Mutations in a minibinder directed at an EthD family reductase

A methionine on a strand of the target, flanked by phenylalanines, formed the centre of a hydrophobic patch that adjoined helices bearing charged and polar side chains. The target was an EthD family reductase from Chloroflexota, possibly a single domain of the protein, and the binder was an 85-residue miniprotein. All structures and binding outcomes described here were predicted by computation, and none came from an assay.

Target sequence: MSQFMVKFMILFAQPDQQDEFENIYNDFFALVERMPDITRRQVIDILGSPVGETGLFRILEVYFEDRPTMEAALRTKAGQEAGAELRRFKPGTFEMVFADVYEEEGGATADPKQTGS

Starting binder sequence: KKKFNFEKFEDEDFQPLVWLLAVLYLIIENNGGANEEAIRKIREYVEENVDKDFSEDQLEFIREYLSDYLDLSEDEVEAIIDILR

In the starting model, the binder's first helix ran across that methionine, Met96, and its neighbours Phe94 and Phe98. Binder Trp19 lay among target Met35, Leu74, Gly79, Gly83, Leu86 and Met96, while the second helix faced target Glu71, Arg75 and Gln80. Each mutant was made from, and compared with, the best design up to that point, called the reference. All mutations were in the binder.

1. With threonine in place of Asp11 and tyrosine in place of Asn49, the binder was predicted to bind better. On the second helix, Asn49 had touched target Gln80 and hydrogen-bonded to the backbone of Arg75. Tyr49 gave up that bond but lay against target Thr76, Lys77 and Gln80, and its backbone hydrogen-bonded to Gln80. Loop residue 11 only grazed target Pro91 in either form, although binder Glu12 now rested on that proline. The wider reach of tyrosine was a plausible cause, but the mutations were not tested separately. This mutant became the reference.

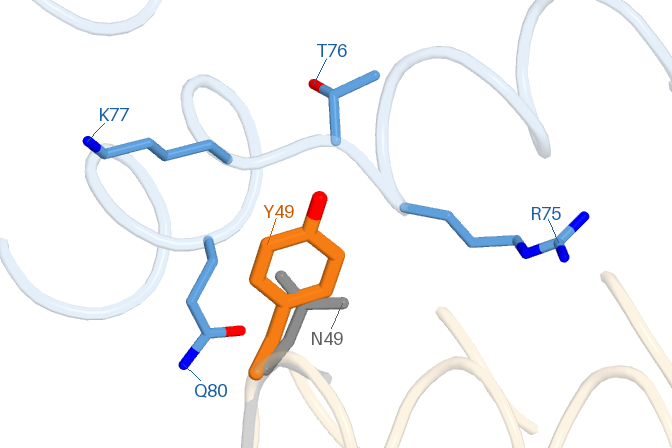
Tyrosine (orange) in place of Asn49 (gray), with target Arg75, Thr76, Lys77 and Gln80 (blue). These views use one predicted model apiece and draw its polar contacts as dashes; the text follows the consensus of the predictions, so the two can differ.

2. Threonine in place of Tyr25 lowered predicted affinity. From the first helix, the tyrosine had packed against target Phe98, whereas threonine made no lasting contact with the target. Binder Tyr45 also lost its hydrogen bond to target Gln80. New contacts from binder Trp19 to target Ala82 and from binder Leu26 to target Leu74 apparently did not make up for the missing aromatic pairing. Tyr25 was retained.

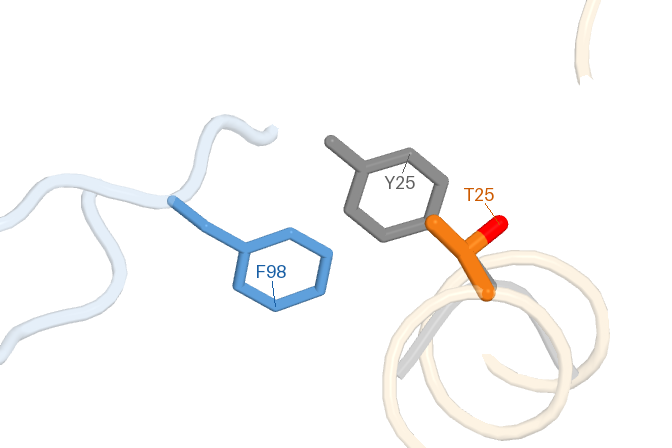
Threonine in place of Tyr25, with target Phe98.

3. Tryptophan in place of Tyr45 left predicted affinity about the same. Both rings, projecting from the second helix, lay against target Arg75. Tryptophan replaced the hydrogen bond to target Gln80 with simple packing, and binder Lys41 stopped packing against Arg75. A flat ring beside the arginine seemed to matter more than the tyrosine hydroxyl. The reference was unchanged.

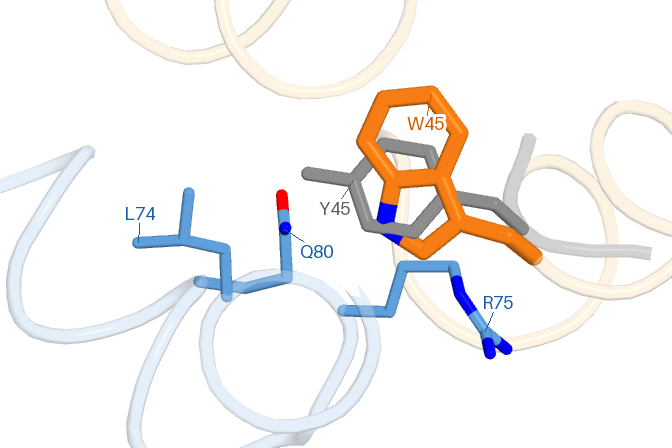
Tryptophan in place of Tyr45, with target Leu74, Arg75 and Gln80.

4. A mutant with threonine in place of Val18, isoleucine in place of Ala22 and phenylalanine in place of Leu26 was predicted to bind far worse. The original residues had formed a stripe along the first helix, with Val18 on target Met96, Ala22 on Met96 and Phe98, and Leu26 on Met70, Glu71 and Phe98. The mutant could not be placed reliably on the target. Extra bulk at positions 22 and 26 may have crowded the interface, but this mutant alone could not identify the cause. It was set aside.

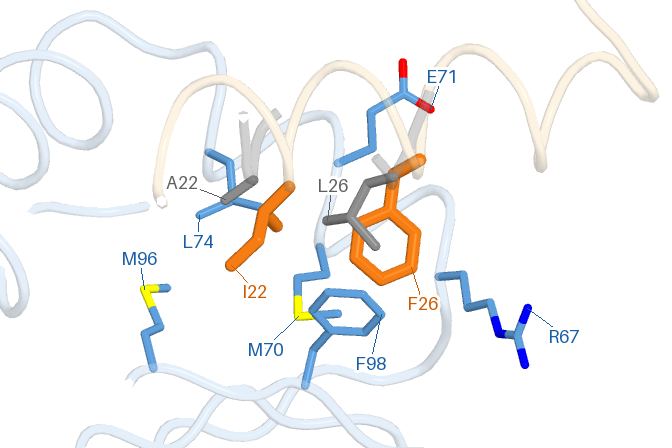
Phenylalanine in place of Leu26 and isoleucine in place of Ala22, with target Arg67, Met70, Glu71, Leu74, Met96 and Phe98.

5. Leucine in place of Val18, alanine in place of Asn30 and aspartate in place of Glu44 together made predicted affinity fall sharply. Leu18 kept target Met96 and reached Phe94, and binder Leu26 gained target Leu74. However, Asn30 of the first helix had hydrogen-bonded to target Glu71 and the backbone of Arg67, and alanine merely brushed Glu71. On the second helix, the shorter Asp44 lost the salt bridge that Glu44 had made with target Arg75. The polar losses were the likelier explanation, though their shares were unknown. None of the mutations was kept.

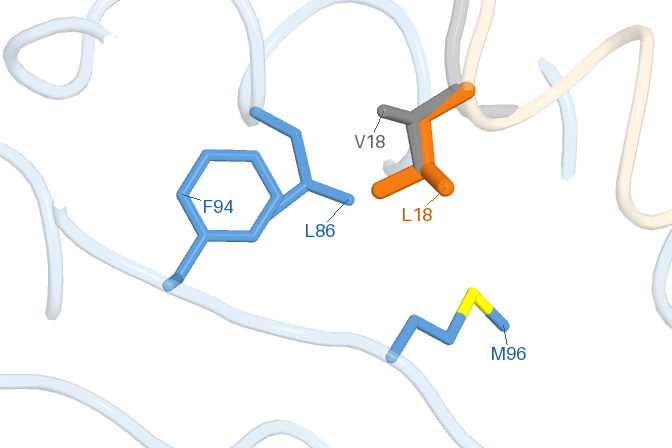
Leucine in place of Val18, with target Leu86, Phe94 and Met96.

6. Given lysine in place of Val18 and serine in place of Ala22, the binder was predicted to bind worse. Lys18 left target Met96 for Phe94, packing against it and hydrogen-bonding to its backbone. Ser22 kept alanine's contacts with target Met96 and Phe98. Binder Val23 lost touch with target Arg75, and binder Tyr45 lost its bond to target Gln80. Both mutations put polar groups on a hydrophobic patch, where shedding water was probably costly. The reference stood.

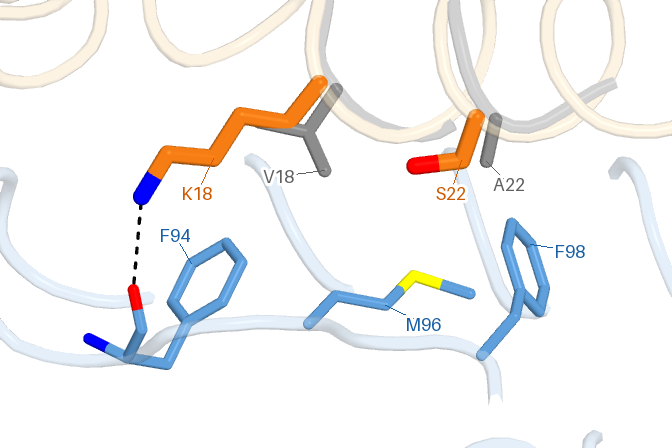
Serine in place of Ala22 and lysine in place of Val18, with target Phe94, Met96 and Phe98.

7. For glutamate in place of Pro16, leucine in place of Ala22 and histidine in place of Asn30, predicted affinity was much lower. No dependable bound arrangement emerged. In the reference, Pro16 had rested on target Arg87 near the start of the first helix, Ala22 had faced Met96 and Phe98, and Asn30 had bonded to Arg67 and Glu71. As in mutant 4, a branched side chain occupied position 22, although the other mutations could also have contributed. The mutant was discarded.

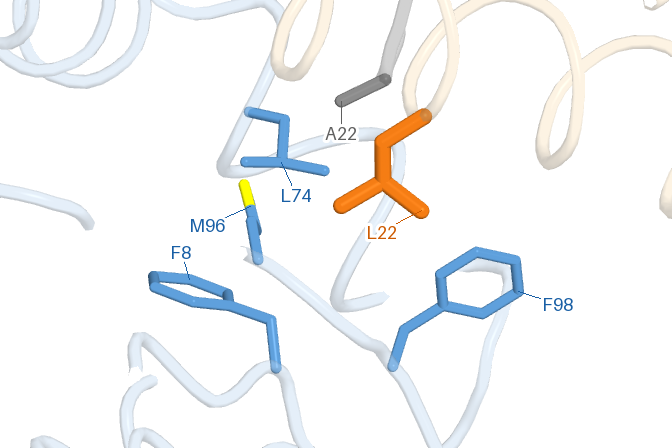
Leucine in place of Ala22, with target Phe8, Leu74, Met96 and Phe98.

8. The combination of alanine in place of Gln15, arginine in place of Ala22 and valine in place of Ile27 was predicted to bind worse. Gln15, on the first helix, had hydrogen-bonded to the backbone of target Phe89 and Gly92 and touched Pro91 and Phe94; alanine kept only Pro91. Flexible Arg22 still lay on target Met96 and Phe98 and bonded to the Met96 backbone. Val27 kept target Glu71 but lost Arg75. Binder Trp19 gained target Phe28 and Ala82, while binder Val18, Val23 and Tyr45 each lost an interaction. Removal of the glutamine's hydrogen bonds was one likely cost among several. The reference was retained.

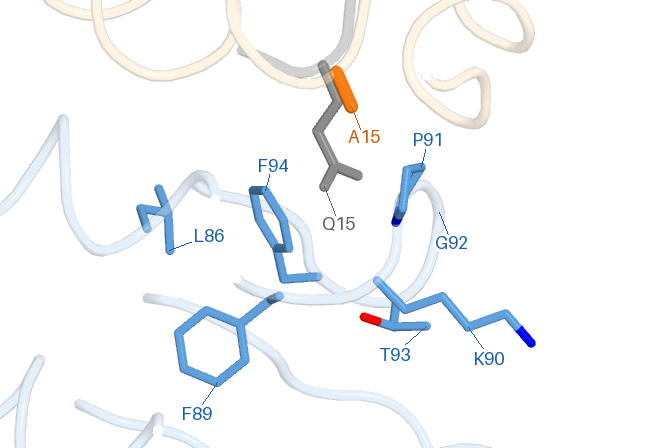
Alanine in place of Gln15, with target Leu86 and the stretch from Phe89 to Phe94.

9. Glutamine in place of Tyr49 made little difference to predicted affinity. It still packed against target Lys77 and Gln80, though the Thr76 contact and the backbone bond to Gln80 disappeared, as did the packing of binder Lys41 on target Arg75. A long neutral side chain therefore seemed sufficient here, even without a ring. Tyr49 stayed.

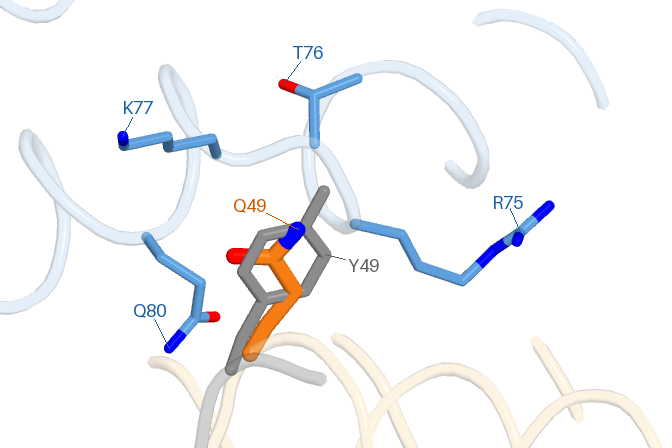
Glutamine in place of Tyr49, with target Arg75, Thr76, Lys77 and Gln80.

10. With arginine in place of Glu12, the binder was predicted to bind about as well as the reference. Both loop residues leaned on target Pro91 and formed no salt bridge with the target, which probably explained why reversing the charge mattered so little. The mutation was not adopted.

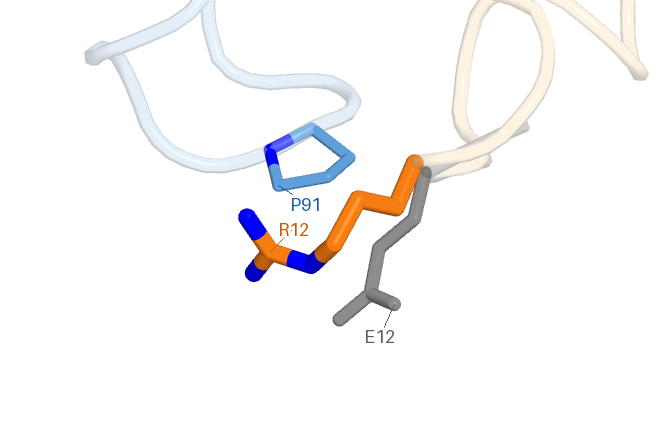
Arginine in place of Glu12, with target Pro91.

11. Valine in place of Ile27, this time alone, raised predicted affinity. Isoleucine had extended from the first helix to target Glu71 and Arg75, whereas valine touched only Glu71. Binder Val18 gained target Leu86, and binder Glu12 left target Pro91. The smaller side chain may have let the helix settle more comfortably, but the contacts offered no clear explanation. The result suggested that the decline in mutant 8 came from its other mutations. This mutant became the reference.

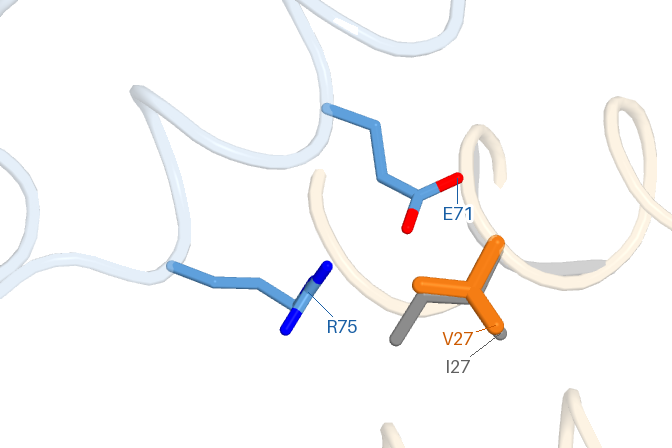
Valine in place of Ile27, with target Glu71 and Arg75.

12. When the binder carried leucine in place of Trp19 and histidine in place of Asn30, predicted affinity fell steeply. The modelling found no trustworthy position for it on the target. Trp19 had filled the hollow lined by target Met35, Leu74, Gly79, Gly83, Leu86 and Met96, with hydrogen bonds to the backbone of Leu74 and Gly79. Leucine is smaller and has no side-chain donor, so it probably could not serve the same role. Histidine may also have disrupted the bonds made by Asn30, leaving the cause unresolved. Neither mutation was kept.

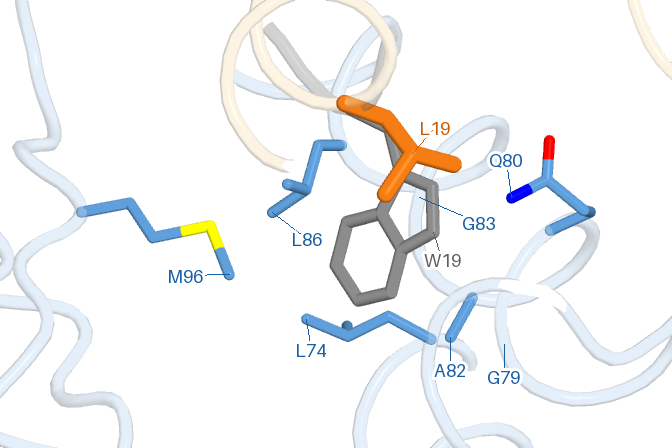
Leucine in place of Trp19, with target Leu74, Gly79, Gln80, Ala82, Gly83, Leu86 and Met96.

13. Asparagine in place of Leu26 together with tryptophan in place of Tyr45 left predicted affinity essentially level. Asn26 kept target Glu71 but lost leucine's contacts with Met70 and Phe98, while Trp45 lay on target Arg75 as tyrosine had. Position 26 bordered both hydrophobic and charged residues, which may be why a polar amide was tolerated. The reference did not change.

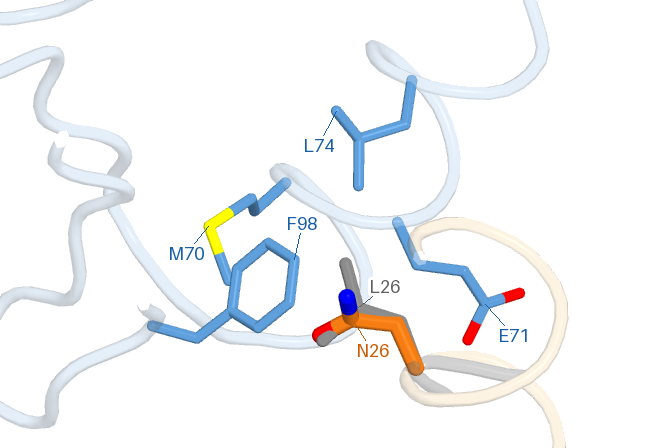
Asparagine in place of Leu26, with target Met70, Glu71, Leu74 and Phe98.

14. With isoleucine in place of Ala22 as its only mutation, the binder was predicted to bind far worse. Alanine had sat against target Met96 and Phe98, but the mutant yielded no credible complex. This mutation was thus sufficient for a loss like that of mutant 4. The gap probably could not accept bulk close to the helix backbone, since isoleucine and leucine both accompanied loss of the bound arrangement, whereas small serine and flexible arginine did not. Ala22 was retained.

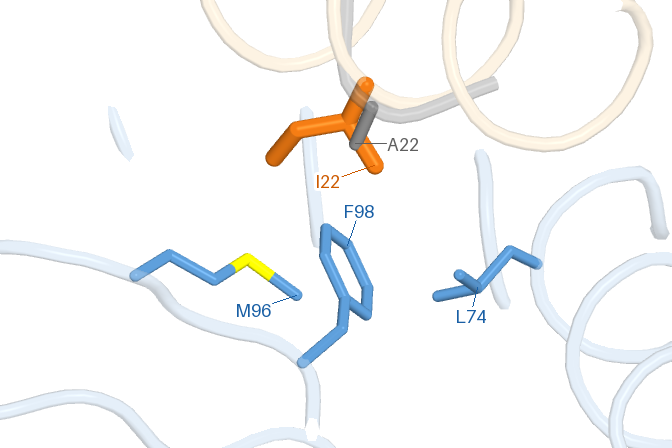
Isoleucine in place of Ala22, with target Leu74, Met96 and Phe98.

15. For aspartate in place of Tyr49, predicted affinity was lower. In this reference, tyrosine had packed against target Thr76, Lys77 and Gln80 and bonded to the Lys77 backbone. Aspartate retained only Gln80, through packing and a hydrogen bond from its own backbone, and formed no salt bridge with the lysine. Like the original asparagine, it appeared too short to reach Lys77, which tyrosine and glutamine both touched. Tyr49 was kept.

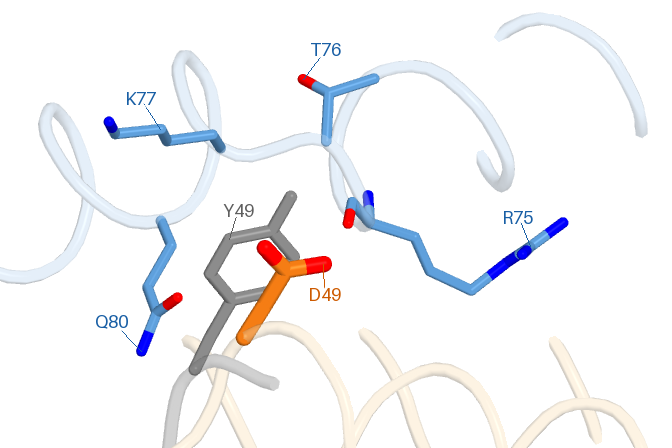
Aspartate in place of Tyr49, with target Arg75, Thr76, Lys77 and Gln80.

16. Aspartate in place of Asn30 caused predicted affinity to fall. It still touched target Arg67 and Glu71 but lost the hydrogen bonds to both. The exchange preserved shape while removing the amide donor and putting a negative charge beside Glu71, and both effects probably contributed. A new contact between binder Tyr45 and target Gln80 did not appear to compensate. The reference stood.

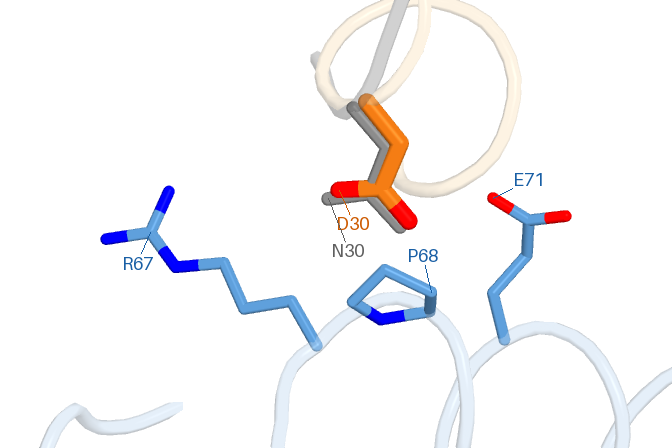
Aspartate in place of Asn30, with target Arg67, Pro68 and Glu71.

17. With methionine in place of Phe9, asparagine in place of Leu26 and tryptophan in place of Tyr45, predicted affinity was higher. Asn26 lost target Met70 but packed against Glu71, Leu74 and Phe98, and Trp45 stayed on target Arg75. This mutant differed from mutant 13 only at loop position 9, so methionine seemed to tip the balance in this combination. Neither Phe9 nor Met9 was in sustained contact with the target, so any effect was presumably indirect, perhaps through the seating of the first helix. All three mutations were carried forward.

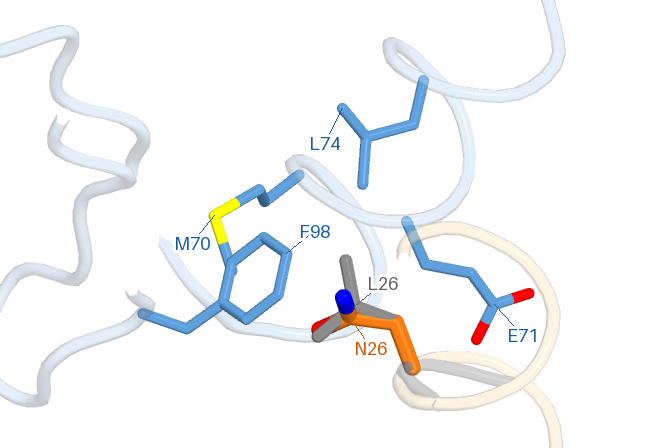
Asparagine in place of Leu26, with target Met70, Glu71, Leu74 and Phe98.

Mutant 17 was the best design overall. It differed from the start at Met9, Thr11, Asn26, Val27, Trp45 and Tyr49, was predicted to bind far better, and had a confidently modelled interface.

Final binder sequence: KKKFNFEKMETEDFQPLVWLLAVLYNVIENNGGANEEAIRKIREWVEEYVDKDFSEDQLEFIREYLSDYLDLSEDEVEAIIDILR

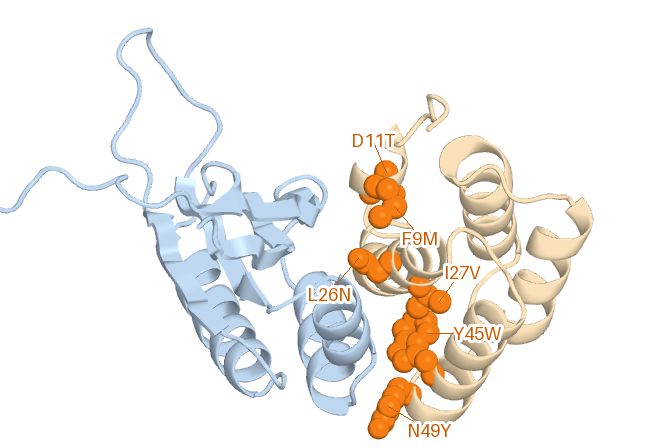
The final complex, with the target in pale blue, the binder in pale orange and the side chains that differ from the start as orange spheres.

Against this target, the predictions favored a helix lying close against the hydrophobic strand residues. Binder position 22 was best left as alanine over target Met96 and Phe98, with nonpolar valine at 18 and aromatic tyrosine at 25 on either side. Binder Trp19 filled the hollow by target Leu74 and Gly79, and binder Gln15 bonded to the target loop at Phe89 and Gly92; both seemed worth preserving, although neither was mutated alone.

Around the polar rim, the predictions favored a neutral amide at binder position 30 for target Arg67 and Glu71, valine over isoleucine at 27, an aromatic ring at 45 against target Arg75, and a long neutral side chain at 49 reaching target Lys77 and Gln80. Position 26 accepted leucine or asparagine, and position 12 accepted either charge. The changes to avoid were branched bulk at 22, a small side chain at 25, aspartate at 30 or 49 and, less certainly, polar groups over target Met96.